User: The target is ribosome-binding factor A from Buchnera aphidicola, though the chain shown may be only one domain of it. I'd like to learn what makes a binder better against it.
Target sequence: MLKNFNRAERLGHCFQKELSYILYHNIHDPRLFHKGTITNVSVSRDFKYGKVFIILWSLQNKKKISQYLKILQNASGFISFLLGKRISLRILPKLFFFHDSSFLEGEKISLILKKK
The starting binder is a 93-residue minibinder: SKLDQFEKEFDEYLDWLDNQDEGVEENINNHQTGMESTIEAMMEQALEELEDDDIDDEEEEELKELLKKLKKLLKRLRKKIKKFRKRYKKKHQ

In silico complex, binder last:
């Protein structure tokens, strides 16, 4: 139990590094190209699932963010395949992509404080 | 170069998908149609770049070769999508 938890945490850091490389260098879809940055990857203890959090600096519209995530999720099979080849995984994890809204939330709070 | 690497990785992925069962890899159809959309978007951008007056002859030839490769991959992928949909419909009807 503790051994698998530590491996899952280290694997999450590895996934973040390798997925960042893949998203920047190996994803040629112009709708996905250079739109955001991976901020965190959480890997399940059984190593079957990865939660990938992405900041999207150039997309402020909720509809555009949702469209980006849908396109990215539909490409997740290919992304997971590339990940497995780069780090020699026997079982390819299922990747789920989520918007990291911390940057946008910080801007909203800043605007509210300025108004007051 | 980058085009050769993409084509190789894409071909390997399509072969990998062919070997997966529905129970092992969920949403195979969504993955296939997602890749179809990716190839179509890449083809649209390549066509836009070909219409740029500033492109040189070497870049033009590279874009035309990219389009040929993408069309071939798209045709293969669409055949696989048809086969998968027939298999899925038959199994779940």
């Amino acid at each position: 139990m503790l051994k698998n938890f530590n491996r899952a945490e280290r694997l999450g850091h590895c996934f973040q590094k390798e997925l960042s490389y893949i998203l920047y260098h190996n994803i040629h879809d112009p709708r996905l190209f250079h739109k955001g940055t991976i901020t965190n990857v959480s890997v399940s203890r059984d190593f079957k699932y990865g939660k990938v959090f992405i900041i999207l600096w150039s997309l402020q519209n909720k509809k555009k963010i949702s469209q980006y995530l849908k396109i990215l999720q539909n490409a997740s099979g290919f992304i997971s395949f590339l990940l497995g080849k780069r780090i020699s995984l026997r079982i390819l994890p299922k990747l789920f992509f989520f918007h990291d809204s911390s940057f946008l939330e910080g801007e909203k709070i800043s605007l509210i404080l300025k108004k007051k | 170069s980058k085009l050769d690497q993409f084509e190789k990785e894409f071909d390997e992925y399509l072969d990998w998908l062919d070997n997966q069962d529905e129970g092992v890899e969920e949403n195979i159809n969504n993955h296939q149609t997602g890749m179809e959309s990716t190839i179509e978007a890449m083809m649209e951008q390549a066509l836009e770049e070909l219409e740029d007056d500033d492109i040189d002859d070497e870049e033009e030839e590279e874009l035309k070769e990219l389009l040929k490769k993408l069309k071939k991959l798209l045709k293969r992928l669409r055949k696989k999508i048809k086969k998968f949909r027939k298999r899925y419909k038959k199994k779940h009807q």
Where does it sit?

Model: In bacteria, this protein helps the small ribosomal subunit mature. The starting binder lays two helices across it. Helix 1 mostly faces a greasy stretch of target helix: Gly77, Phe78, Phe81 and Leu82, with Lys85 at its edge and Leu92 close by. Helix 2 mostly faces a target loop, His28 to Arg31, which mixes polar and charged groups with Pro30. Nothing here has been tested at the bench: the structures and every verdict on binding are a model's predictions.

User: Start with a double variant: tyrosine in place of Glu12 in helix 1, and lysine in place of Ser37 in helix 2. Does the binder attach to the target better than before?

Model: No, it is predicted to attach much less well, so the starting design stays the incumbent. There, the binder's Glu12 touches Phe81 and forms a salt bridge with Lys85, while Ser37 hydrogen-bonds to Arg31 through both backbone and side chain. The model finds no reliable placement for the variant, so its new contacts can't be read. Tyr12 can't supply Glu12's negative charge, and Lys37 would bring positive charge towards Arg31; either may contribute, but the pair doesn't separate them.

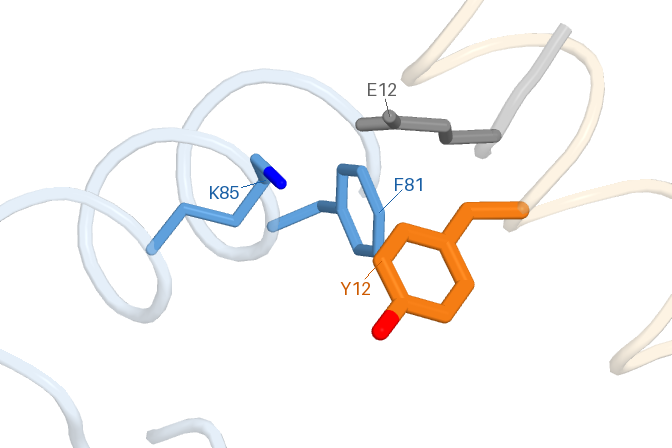
Tyrosine in place of Glu12, with the old side chain gray, the new one orange and target residues Phe81 and Lys85 blue, laid onto the earlier design's pose. Throughout, dashed lines are the polar contacts of just the one model drawn; the text goes by what most predictions agree on, which may be fewer bonds.

User: Next, tyrosine in place of Glu9 and tryptophan in place of Glu12, both in helix 1. Does that reduce the binder's affinity for the target?

Model: Yes, the model expects a large reduction, and the incumbent stands. Glu9 rests against the target's Phe78 and Leu82, and Glu12 again supplies the salt bridge to Lys85. The variant has no trustworthy pose. Two acids give way to two bulky aromatics, so lost charge and added size are both plausible causes, and the shares of the two replacements stay unknown.

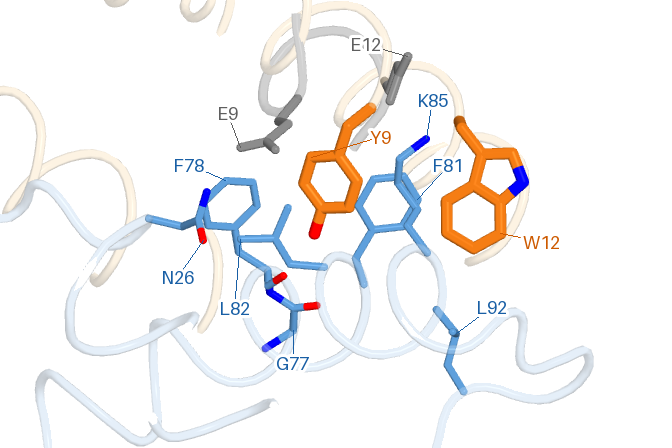
Tyrosine in place of Glu9 and tryptophan in place of Glu12, laid onto the earlier pose near target residues Phe78, Phe81, Leu82 and Lys85.

User: What about isoleucine in place of Met42 in helix 2? Does it make this binder a better binder?

Model: No, a much worse one by prediction, so Met42 stays. It lies against the target's His28; where Ile42 would sit is unresolved. Both side chains are greasy, so polarity isn't the issue. Isoleucine is shorter and branched, which may fit less well, but one lost contact hardly explains so large a drop.

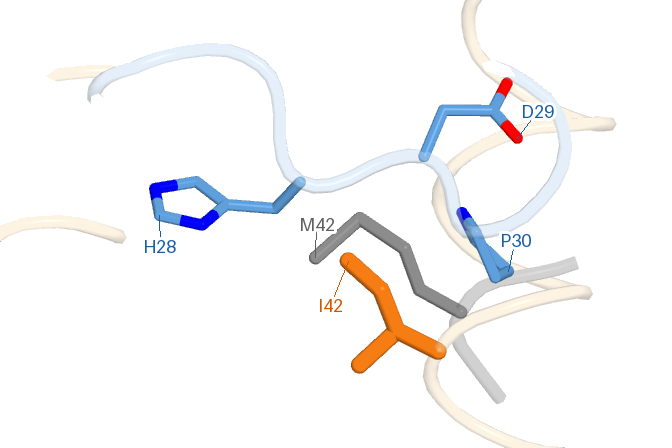
Isoleucine in place of Met42, laid onto the earlier pose near target residues His28, Asp29 and Pro30.

User: Now methionine in place of Phe6 in helix 1. Is that variant worth pursuing for binding?

Model: Yes, it is predicted to bind better, and it becomes the incumbent. Phe6 touches the target's His28 and Phe78; Met6 keeps only His28. Around it, the binder's Lys2 now reaches His28, His31 moves from Gly77 to Phe78, and Met42 meets Pro30. In exchange, Met35 loses Phe78 and Gln45 loses Pro30. Perhaps the slimmer, flexible methionine lets the helices settle better, but the contact tally alone doesn't prove it.

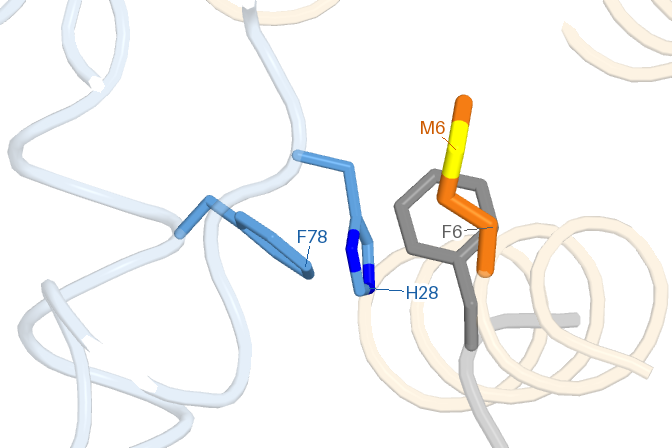
Methionine in place of Phe6, beside target residues His28 and Phe78.

User: Take proline in place of Tyr13, in the middle of helix 1. Does the variant retain less affinity for the target than the incumbent?

Model: Yes, far less, according to the model, so Tyr13 remains. Its aromatic ring lies against the target's Gly77, Phe78 and Phe81, at the heart of the greasy patch. Pro13 has no dependable pose. Proline removes that ring and also tends to break helices, so it probably disturbs the helix as well as the contact.

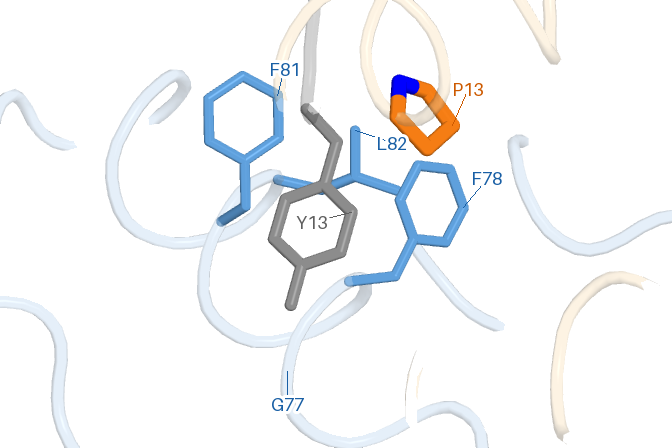
Proline in place of Tyr13, laid onto the earlier pose near target residues Gly77, Phe78, Phe81 and Leu82.

User: How's binding affected by arginine in place of His31 in helix 2?

Model: Negatively, and strongly, in the prediction; His31 is kept. In the incumbent it rests on the target's Phe78, while the model can't place the arginine variant. Arginine is longer and carries a full positive charge, which may suit a spot beside a greasy ring poorly.

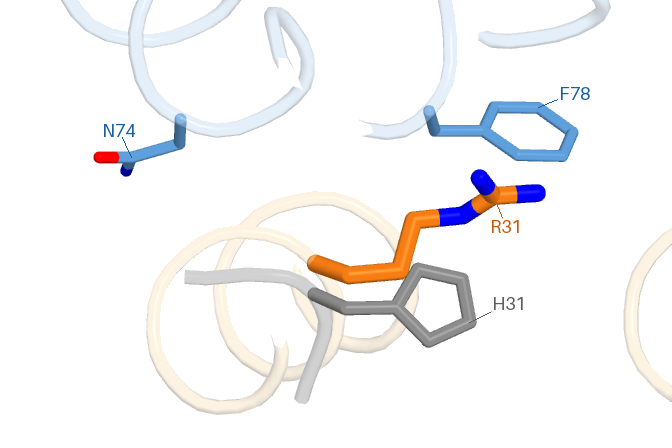
Arginine in place of His31, laid onto the earlier pose near target residues Asn74 and Phe78.

User: Back to helix 1, with arginine in place of Glu9. Could the binder attach better than before?

Model: No, it should attach much less well, so Glu9 stays. In the incumbent it hydrogen-bonds to the target's Asn26 and touches Phe78 and Leu82. No convincing pose emerges with Arg9. The replacement swaps negative charge for positive and adds length, and either change could upset this spot.

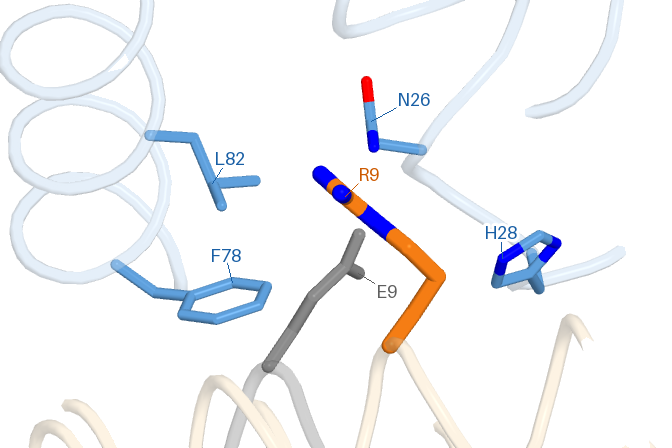
Arginine in place of Glu9, laid onto the earlier pose near target residues Asn26, His28, Phe78 and Leu82.

User: Try glutamine in place of Glu9 together with isoleucine in place of Tyr13. Does this reduce the affinity?

Model: Yes, it is predicted to reduce it greatly, and the incumbent is unchanged. Glu9 brings its Asn26 bond and greasy contacts, Tyr13 its ring on Gly77, Phe78 and Phe81. The variant's pose is again unreliable. Gln9 is close to glutamate in size, whereas Ile13 gives up an aromatic ring, so the second change looks the likelier culprit, though the pair can't confirm that.

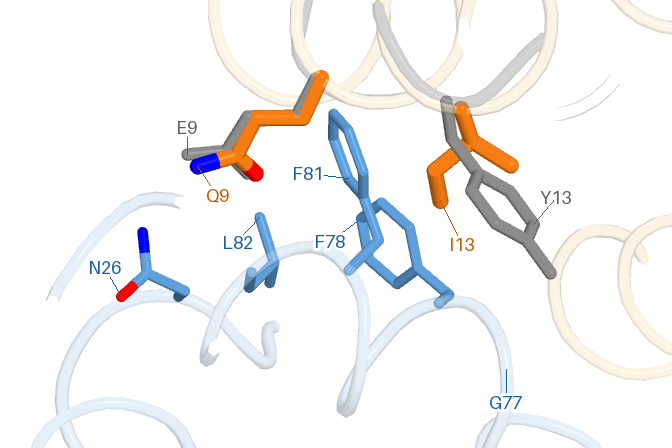
Glutamine in place of Glu9 and isoleucine in place of Tyr13, laid onto the earlier pose near target residues Asn26, Phe78, Phe81 and Leu82.

User: Another pair: tyrosine in place of Trp16 in helix 1 and threonine in place of Asn30 in helix 2. Does it make a better binder?

Model: Yes, it does in the model's view, and both replacements carry forward. Tyr16 keeps Trp16's contacts with the target's Phe81 and Leu92 using a smaller aromatic. Thr30 sits more loosely against Asn74 than Asn30 does. Neither contact change explains the gain, and the pair doesn't show which replacement matters.

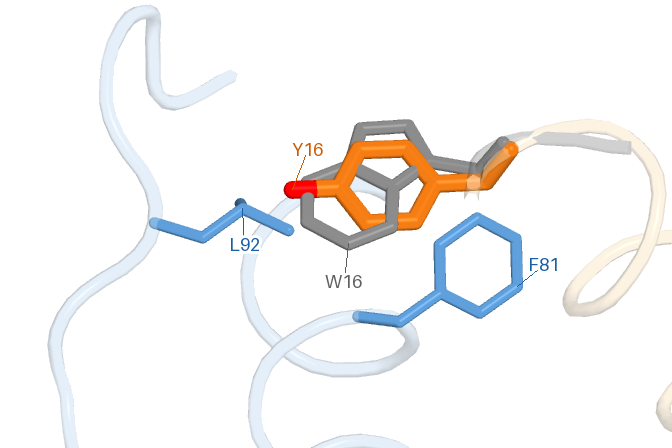
Tyrosine in place of Trp16, beside target residues Phe81 and Leu92.

User: Next, arginine in place of Lys2 and histidine in place of Tyr13, both in helix 1. Is the variant worth pursuing for binding?

Model: No, it is expected to bind far worse, so Lys2 and Tyr13 remain. Lys2 touches the target's His28, and Tyr13 covers Gly77, Phe78 and Phe81. The variant's contacts can't be read. Arg2 preserves the positive charge, while His13 is smaller and more polar than tyrosine on a greasy patch, so His13 is the likelier problem, but that is unproven.

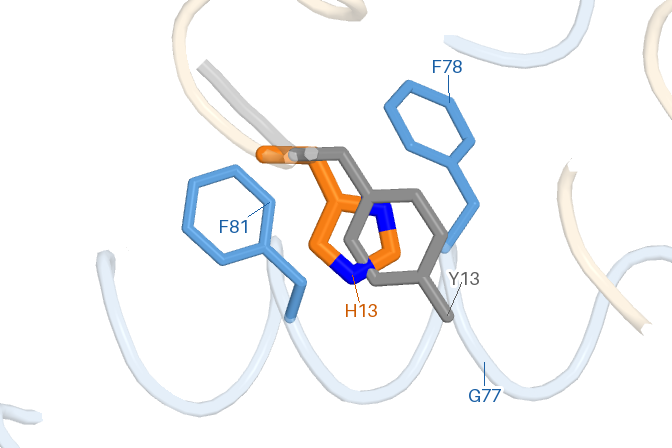
Histidine in place of Tyr13, laid onto the earlier pose near target residues Gly77, Phe78 and Phe81.

User: Consider phenylalanine in place of Gly34 in helix 2. Does this variant retain less affinity than the incumbent?

Model: No, it is predicted to hold more, and it becomes the incumbent. Gly34, with no side chain, only grazes the target's Asn74. Phe34 reaches Ile27, Ile71, Asn74, Ala75 and Phe78, and the binder's Phe10 also comes to rest on Phe78. A large greasy ring filling a mostly greasy spot is a natural explanation.

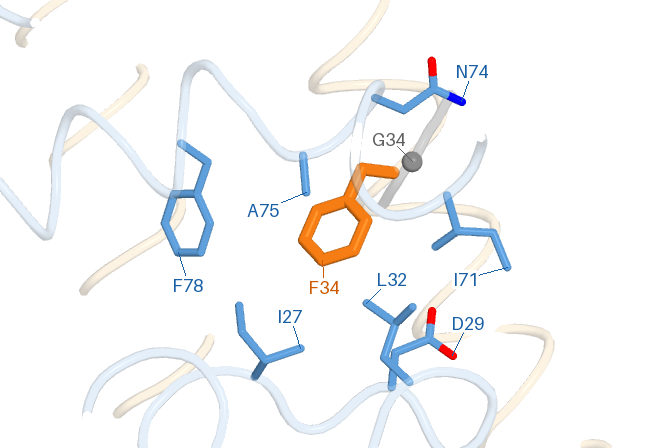
Phenylalanine in place of Gly34, among target residues Ile27, Ile71, Asn74, Ala75 and Phe78.

User: And glutamine in place of that Phe34? How's binding affected?

Model: Negatively again, and by a large margin in the prediction, so Phe34 stays. Gln34 keeps only Ala75 of the five target residues, and Phe10 loses Phe78. Glutamine is polar and has no ring, so it likely makes a poor stand-in here.

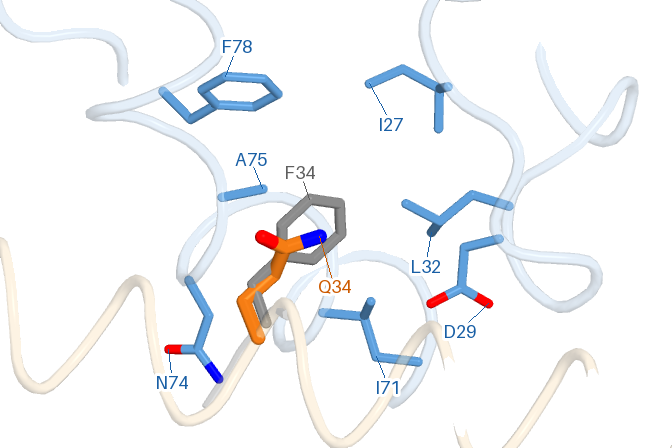
Glutamine in place of Phe34, among target residues Ile27, Ile71, Asn74, Ala75 and Phe78.

User: What if histidine takes the place of Glu9? Does the binder attach better?

Model: No, about as before, the model suggests, and Glu9 is retained. His9 still touches the target's Asn26, Phe78 and Leu82, though without the hydrogen bond to Asn26. Elsewhere, the binder's Gln5 gains one to His28. Keeping the same three neighbors may be why little changes.

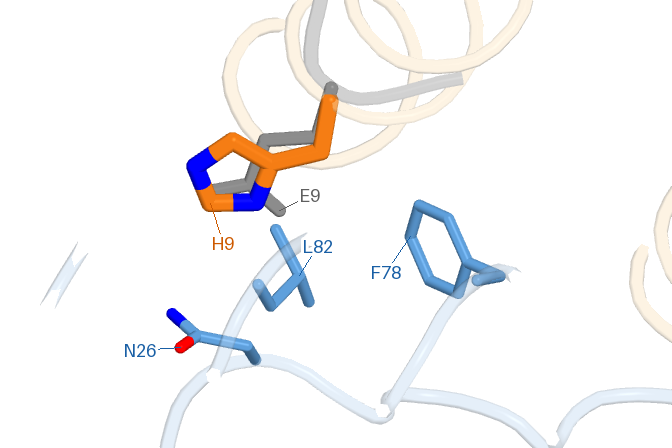
Histidine in place of Glu9, beside target residues Asn26, Phe78 and Leu82.

User: Does glutamic acid in place of Gln45, in helix 2, reduce the affinity?

Model: No, the prediction leaves it essentially as it is, and the incumbent keeps Gln45. Gln45 rests on the target's Pro30, and Glu45 only skims it. This contact seems to count for little.

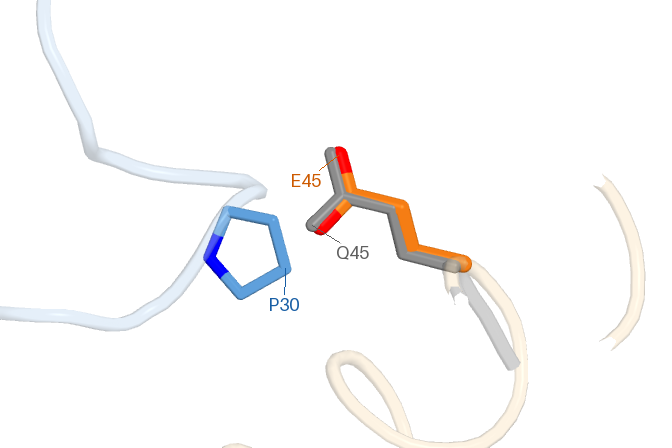
Glutamic acid in place of Gln45, beside target residue Pro30.

User: Would asparagine in place of Gly23, in the loop, make this a better binder?

Model: No, it's no different by prediction, so Gly23 stays. Neither residue holds any lasting contact with the target, which fits the flat result.

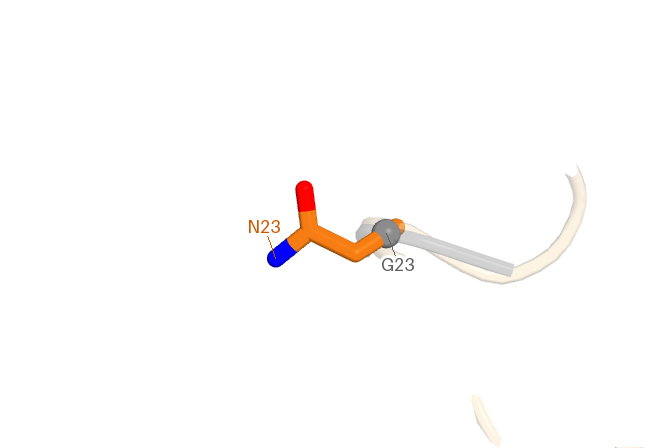
Asparagine in place of Gly23, with no target residue close enough to be drawn.

User: Is glutamine in place of Lys2, in helix 1, worth pursuing for binding?

Model: Not for binding; it's predicted to be about unchanged, and Lys2 remains. Both side chains lie against the target's His28, and Gln2 adds a hydrogen bond to it. The extra bond brings no visible benefit, and losing the positive charge does no visible harm.

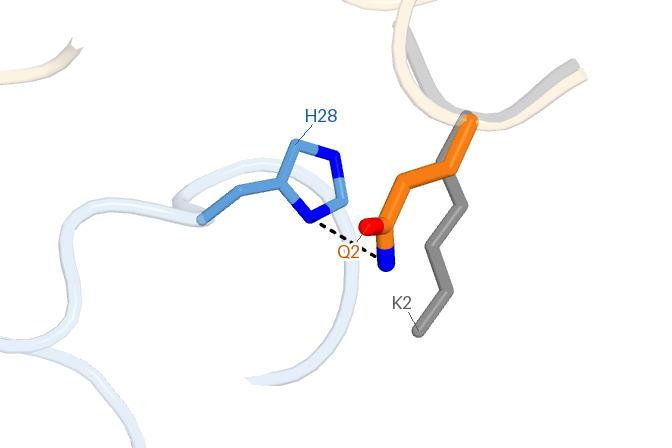
Glutamine in place of Lys2, beside target residue His28.

User: Then glutamic acid in place of Ser37, in helix 2. Does it retain less affinity than the incumbent?

Model: No, it should retain about the same, so Ser37 stays. Glu37 trades the two hydrogen bonds to the target's Arg31 for a salt bridge, a sensible match of opposite charges. Thr30 also gains a hydrogen bond to the backbone of Asn74. But Glu9 loses Leu82, and Phe10 and Phe34 both lose Phe78, which may cancel the benefit.

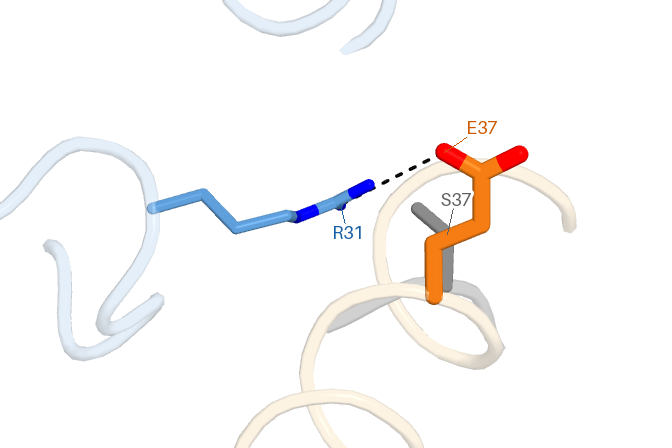
Glutamic acid in place of Ser37, beside target residue Arg31.

User: So which design comes out on top, and what does this target want?

Model: The best design carries Met6, Tyr16, Thr30 and Phe34, and is predicted to bind far better than the start.
Final binder sequence: SKLDQMEKEFDEYLDYLDNQDEGVEENINTHQTFMESTIEAMMEQALEELEDDDIDDEEEEELKELLKKLKKLLKRLRKKIKKFRKRYKKKHQ

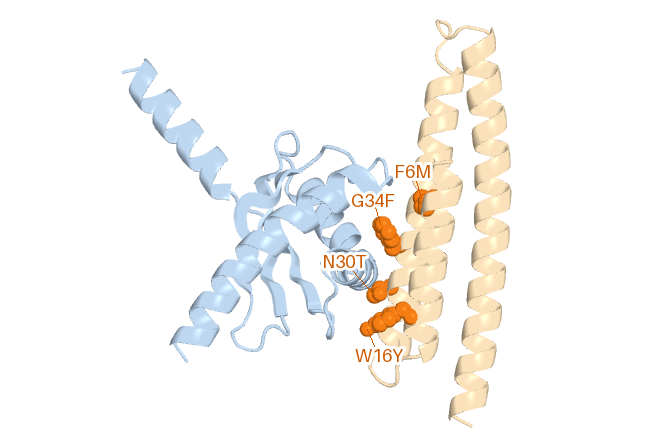
The whole final complex, target pale blue and binder pale orange, with the side chains that differ from the start as orange spheres.

User: And the lessons?

Model: The predictions favor greasy and aromatic side chains over the target's helical patch. Position 34 is the clearest case: phenylalanine beats both glycine and glutamine among Ile27, Ile71, Ala75 and Phe78. Tyr13 belongs on Gly77, Phe78 and Phe81; proline there does badly alone, while isoleucine and histidine fail only in pairs. Position 16 suits an aromatic against Phe81 and Leu92, though tyrosine's advantage over tryptophan is tangled with Thr30.

At the edges, charge and shape matter. Glu12 is worth keeping for Lys85, although its replacements were tested only in pairs. Position 9 tolerates glutamate or histidine, but not arginine. His31 is preferred to arginine beside Phe78. Near the loop, methionine is favored over phenylalanine at position 6 and over isoleucine at 42. Position 37 accepts serine or glutamate facing Arg31; lysine is a doubtful choice, seen only in a failing pair.

Positions 2, 23 and 45 have room to vary, since glutamine, asparagine and glutamate respectively change little there. What to avoid, then, is proline within helix 1, a polar side chain in place of Phe34, and arginine at 9 or 31.